Researcher: The target is a ferredoxin from the Terrabacteria group, an iron-sulfur electron carrier. Where does our 77-residue minibinder sit on it?

Target: MSYVITSRCVGTKDQSCIEVCPVDCIHDAGEQLIIDPAECVDCDACRPVCPADAIFFEKDVPAEEAGSIAAARQRFGVADPH

Starting binder: SRERRIYLGFESVLIMMARGKSPEHIAEMAARMFERGTLRAFARYLEEQVRENPDLSAKQRRTLREIIRRIRALLAQ

Predicted starting complex, target first:
């Protein structure tokens, strides 16, 4: 599983999450930042440093933000974990 | 696990150091990454790395010592 940046990041794009990522897997996707789910190591470092509270462990992503999971997987060529 | 989060937090510190972030900034980010109990354990882990990790350069050891001092100062508040 992975951490996921949701649309709460839009308009803020604070970069504290990039700074603390131990594998440098967080990238600029234009209107918001995005986590590469293939590279994420589930360390939870990025979540508490986000001032917009935009970052969730995949299982905790609000239902209205489920598209954020799919968008990250599509962008980085990661298959559904089934 | 707490140990894995601490280990990965150390990798984050090394990356921030390599990107030229100040020891003060890195210590503040560490305090945001971890709750106080884990932050204490993190500081102890960094001290152990400075003493025992043969792969650290002299510059990395000096910078880590300053980061540790600042984390300890934040914990004392």
């Amino acid at each position: 599983m992975s951490y996921v940046i949701t649309s709460r990041c839009v308009g803020t794009k604070d970069q504290s999450c990039i700074e603390v990522c131990p594998v440098d897997c967080i990238h600029d996707a234009g209107e918001q930042l995005i986590i590469d789910p293939a590279e994420c190591v589930d360390c939870d470092a990025c979540r508490p440093v986000c001032p917009a509270d935009a970052i969730f462990f995949e299982k905790d992503v609000p239902a209205e933000e489920a598209g954020s999971i799919a968008a990250a997987r599509q962008r980085f060529g990661v298959a559904d974990p089934h | 696990s707490r140990e894995r989060r601490i280990y990965l937090g150390f990798e984050s510190v090394l990356i921030m150091m390599a990107r030229g972030k100040s020891p003060e900034h890195i210590a503040e980010m560490a305090a945001r990454m971890f709750e106080r109990g884990t932050l204490r354990a993190f500081a102890r882990y960094l001290e152990e790395q400075v003493r025992e990790n043969p792969d650290l350069s002299a510059k990395q050891r000096r910078t880590l010592r300053e980061i540790i001092r600042r984390i300890r100062a934040l914990l004392a508040q």

Modeller: On helices and loops where the target's nonpolar V20, P22, V41 and V49 lie among its acidic E19, D24 and D44. All structures and binding outcomes here are computed, not measured.

Researcher: Binder L8, in helix 1, rests against target P22, V41 and C43. What does L8Y do to complex formation?

Modeller: It is predicted to favour it, giving our new working design. Tyrosine meets the same residues, and its broad ring probably covers them more fully.

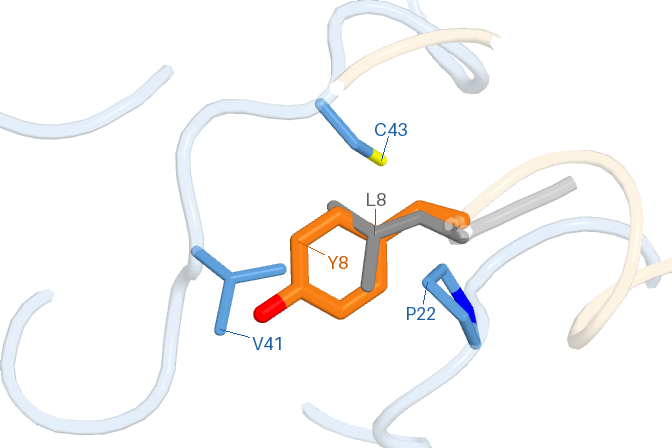
L8Y beside target P22, V41 and C43, with the old side chain gray, the new one orange and target residues blue. Dashes in these pictures mark polar contacts in a single prediction; a bond that most other predictions lack is treated as absent in the text.

Researcher: Binder M29, in helix 2, touches target S16, V20 and V49. Would M29Y compromise the hold?

Modeller: Yes, probably severely. No reliable pose emerges; perhaps a rigid ring cannot fit where flexible methionine does.

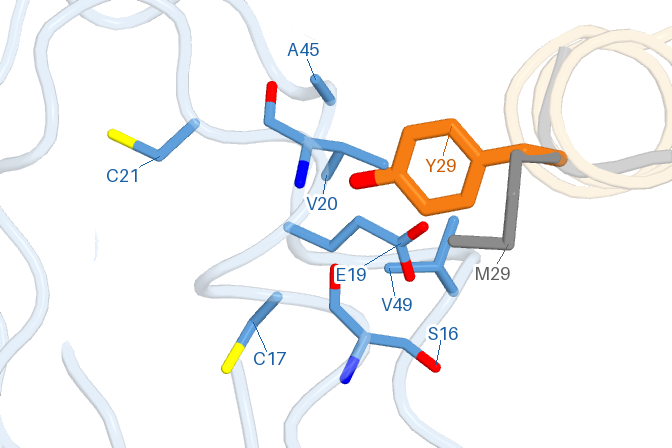
M29Y overlaid on the earlier pose, near target S16, V20 and V49.

Researcher: A turn along, binder M33 contacts target V20. Does M33F hurt or help?

Modeller: It is predicted to hurt greatly. The binder's placement becomes uncertain, so crowding by the ring is only a guess.

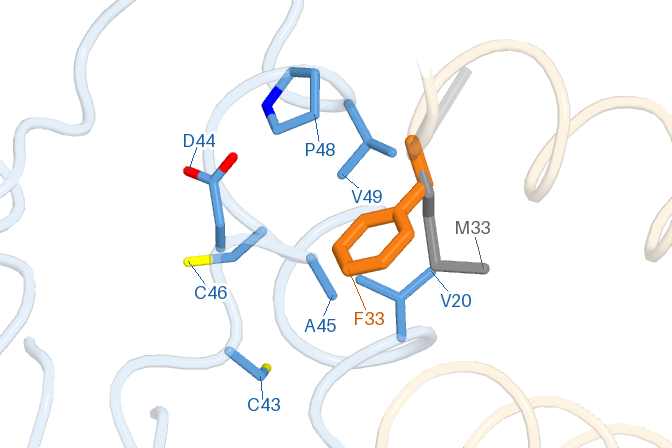
M33F overlaid on the earlier pose, near target V20, A45 and V49.

Researcher: Binder R5, in helix 1, forms a salt bridge with target D44. What do you predict for R5I?

Modeller: Complex formation should be about unchanged, so R5 stays. Isoleucine only grazes target C43, suggesting that the lost bridge contributes little.

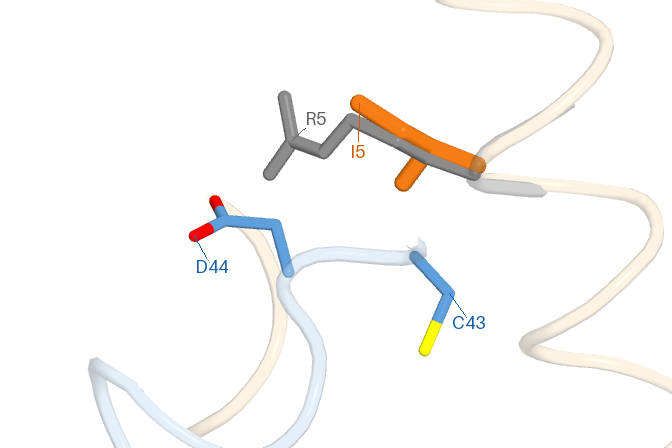
R5I beside target C43 and D44.

Researcher: Binder S12, in helix 1, nestles against target V20 and hydrogen-bonds to its backbone. Would S12T loosen the hold?

Modeller: Probably, and by a lot. The design cannot be placed with confidence. Threonine keeps a hydroxyl, but there may be no room for its extra methyl.

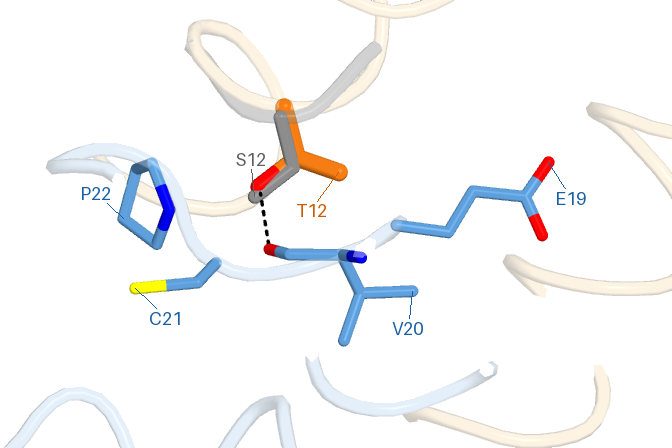
S12T beside target E19, V20, C21 and P22.

Researcher: Binder Y8 covers target P22, V41 and C43. Does Y8H help or hurt binding?

Modeller: It hurts in the prediction, leaving no dependable pose. The smaller, more polar ring may suit this nonpolar patch poorly.

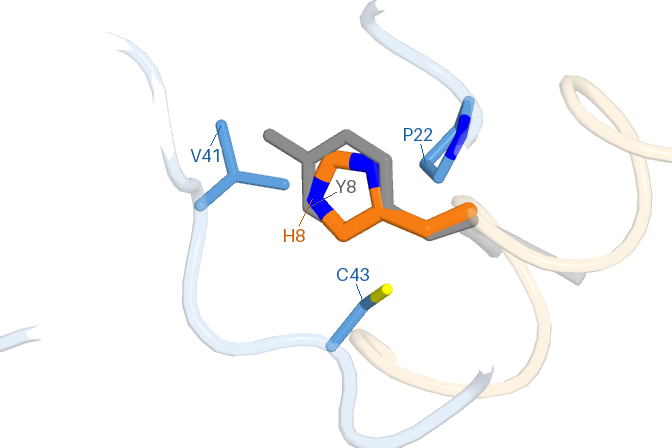
Y8H beside target P22, V41 and C43.

Researcher: Binder M16, in helix 1, touches target E19 and V20, while the binder's loop residue K21 salt-bridges that glutamate. How does M16I+K21E affect complex formation?

Modeller: It is predicted to be strongly disfavoured, with no trustworthy pose. Charge repulsion or isoleucine's branching could be responsible, but this design cannot separate them.

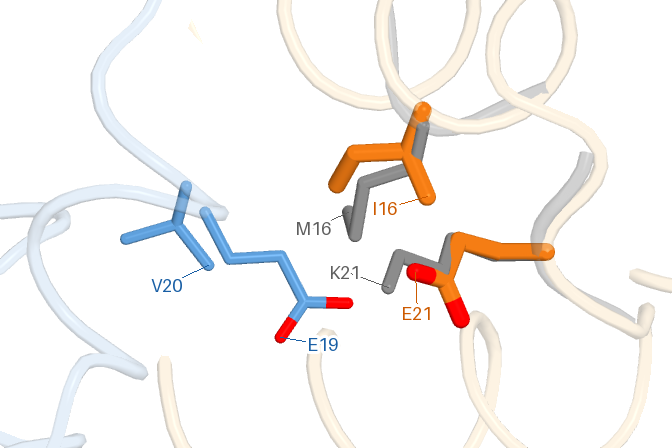
M16I+K21E overlaid on the earlier pose, near target E19 and V20.

Researcher: Binder I15, in helix 1, leans on target P22. Would I15K compromise the hold?

Modeller: Unlikely; it would probably tighten, and K15 joins the working design. Lysine forms a salt bridge with target D24 and hydrogen-bonds to the backbone of target I18, E19 and C21. Its long chain seems to deliver a positive charge into a cluster of oxygens that isoleucine cannot use.

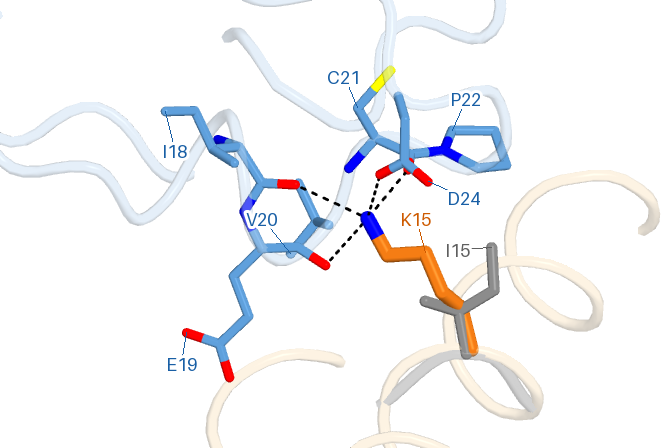
I15K beside target I18, E19, C21, P22 and D24.

Researcher: Binder R32, in helix 2, lies against target V49, hydrogen-bonding to its backbone and to target S16. Does R32K hurt or help?

Modeller: Neither, by prediction, so R32 stays. Lysine merely brushes target P48 and V49, which suggests arginine's bonds are dispensable.

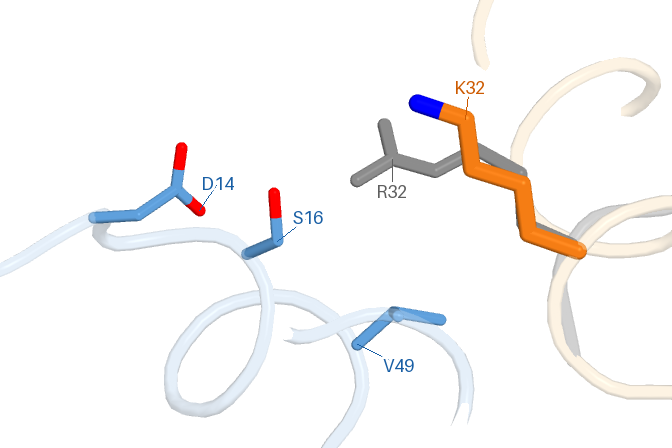
R32K beside target D14, S16 and V49.

Researcher: Binder H25, in helix 2, touches and hydrogen-bonds to target E19. What is the outlook for H25F?

Modeller: Complex formation is predicted to be disfavoured. Phenylalanine keeps the contact but cannot make the hydrogen bond, a likely cause. Elsewhere, binder K15 loses backbone bonds to target I18 and E19 while gaining contact with P22; binder K21 gains a salt bridge and R5 loses its own.

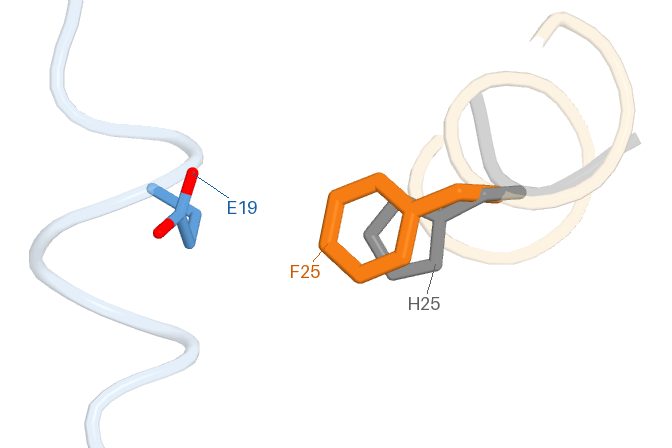
H25F beside target E19.

Researcher: In the working design, binder M33 meets target V20 and A45. Would M33R weaken the hold?

Modeller: Yes, probably sharply. Arginine keeps only target A45, and binder S12 also stops nestling against target V20. A charged group seems ill suited to this nonpolar spot.

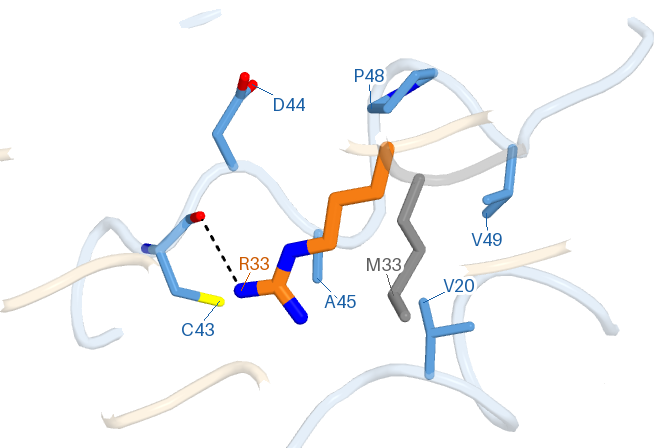
M33R beside target V20, A45 and V49.

Researcher: Binder M16 and H25 both touch target E19, the histidine with a hydrogen bond. Does M16R+H25R help or hurt?

Modeller: It is expected to hurt badly. Binder R16 touches that glutamate and R25 salt-bridges it, but S12 loses its packing and K15 some backbone bonds. The long arginines may together displace helix 1.

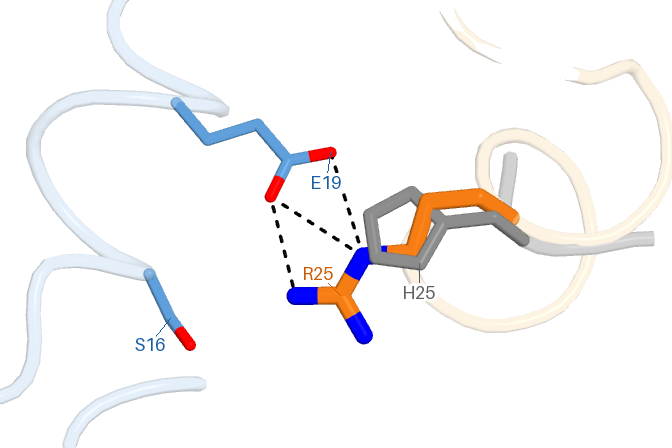
H25R beside target S16 and E19.

Researcher: Binder R32 bonds to target S16 and the V49 backbone. What does R32S do to complex formation?

Modeller: It is predicted to leave it much the same, and is not carried forward. Serine only skims target P48 and V49, so even the positive charge appears unnecessary here.

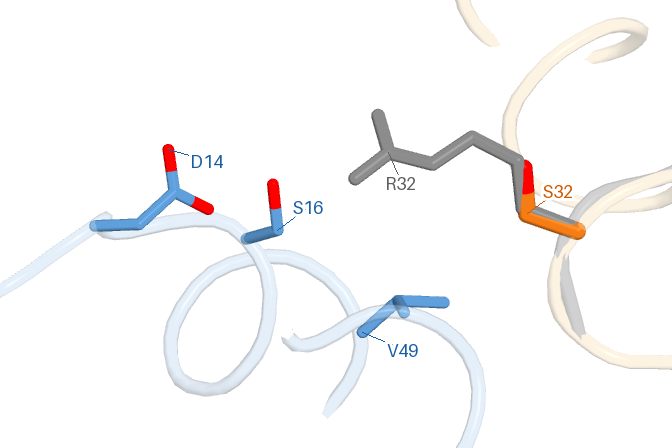
R32S beside target D14, S16 and V49.

Researcher: Binder R4, early in helix 1, hydrogen-bonds to the backbone of target V41. Would R4A compromise the hold?

Modeller: Yes, it likely would. Alanine makes no lasting contact, presumably leaving this end of the helix untethered.

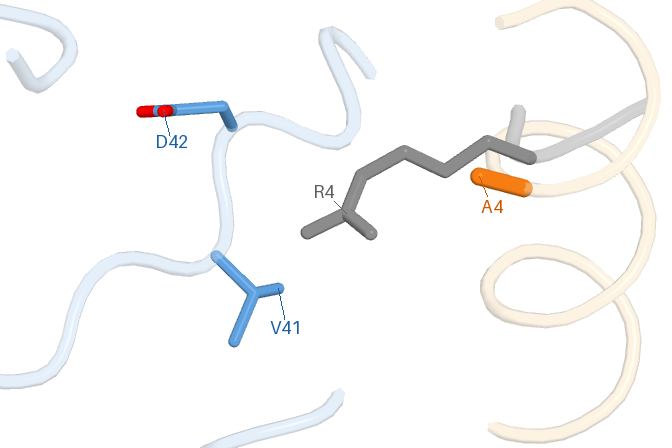
R4A beside target V41 and D42.

Researcher: Binder M33 sits against target V20 and A45. With K15 now in the binder, does M33F hurt or help?

Modeller: Again, predicted binding suffers greatly. The ring reaches target V20, A45 and V49, but binder S12 loses its packing against V20. The added bulk may prop the interface open.

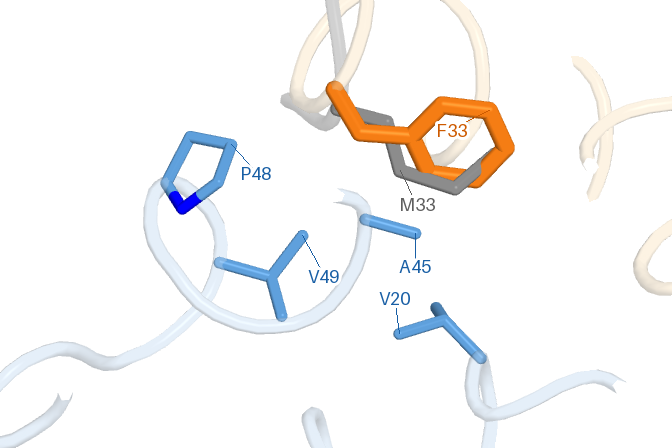
M33F beside target V20, A45, P48 and V49.

Researcher: In helix 1, binder S12 bonds to the target's V20 backbone, and binder R19 salt-bridges target D24. What do you predict for S12Y+R19E?

Modeller: Complex formation should be strongly disfavoured. Tyrosine touches target E19 and V20 and hydrogen-bonds to the former, but the new glutamate finds no stable partner and binder K15 loses its backbone bonds. Bulk, charge reversal or both could be responsible.

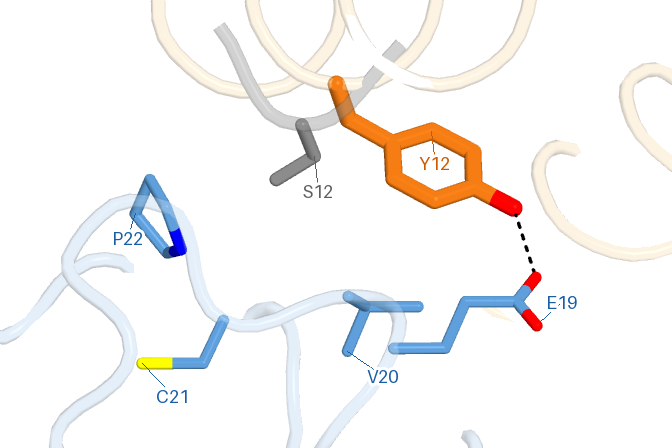
S12Y beside target E19, V20, C21 and P22.

Researcher: Binder R5 touches and salt-bridges target D44, while binder E11, also in helix 1, grazes target P22. Would R5E+E11L loosen the hold?

Modeller: Unlikely; it would probably tighten, and both substitutions enter the working design. Binder E5 sits near the like-charged target D44, and leucine still only grazes target P22. These contacts do not explain the gain, and neither substitution can be credited alone.

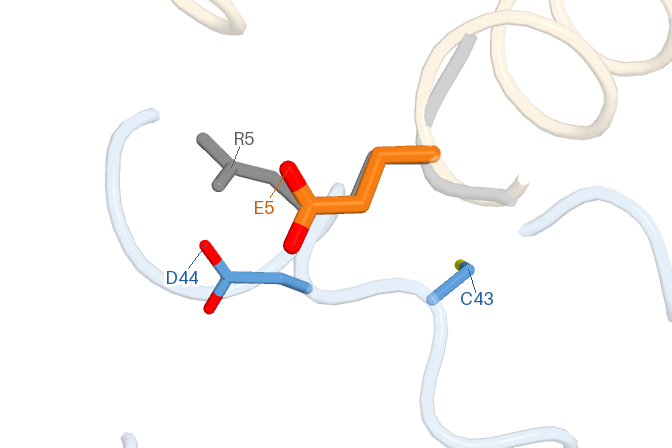
R5E beside target C43 and D44.

Researcher: Binder Y8 still spans target P22, V41 and C43. Does the reversion Y8L help or hurt?

Modeller: It is predicted to hurt. Leucine now reaches only target C43, although binder K21 gains a salt bridge to target E19. That supports the idea that tyrosine's breadth matters.

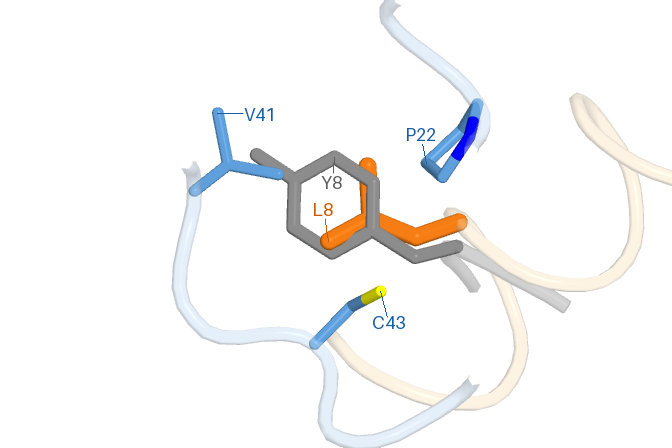
Y8L beside target P22, V41 and C43.

Researcher: Which design ranks best overall?

Modeller: The one carrying R5E+L8Y+E11L+I15K. It has a confidently modelled interface and is predicted to bind far better than the start.

Its sequence: SREREIYYGFLSVLKMMARGKSPEHIAEMAARMFERGTLRAFARYLEEQVRENPDLSAKQRRTLREIIRRIRALLAQ

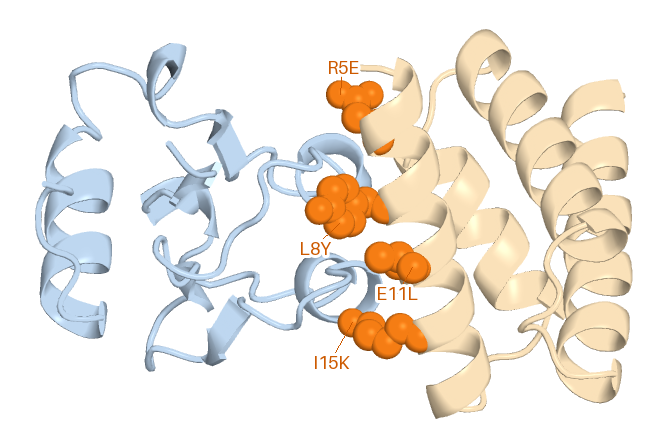
The final complex, with the target pale blue, the binder pale orange and side chains that differ from the start as orange spheres.

Researcher: What does this target want from a binder?

Modeller: The predictions favour a snug nonpolar centre edged with hydrogen-bond donors. On the binder, that means tyrosine at 8 over target P22, V41 and C43, with a small serine at 12 and flexible methionines at 29 and 33 around target V20. Lysine at binder position 15 engages target D24 and nearby backbone, histidine at 25 bonds to target E19, and arginine at 4 reaches the backbone of target V41 and D42.

Binder M16, R19 and K21 seem worth keeping, though they change only in paired substitutions, while positions 5 and 32 are tolerant. The predictions argue against enlarging binder S12, putting aromatic rings at 29 or 33 or arginine at 33, and removing the donors at 4 and 25. Although the target is acidic, added positive charge appears to help only where it fits without disturbing neighbouring contacts.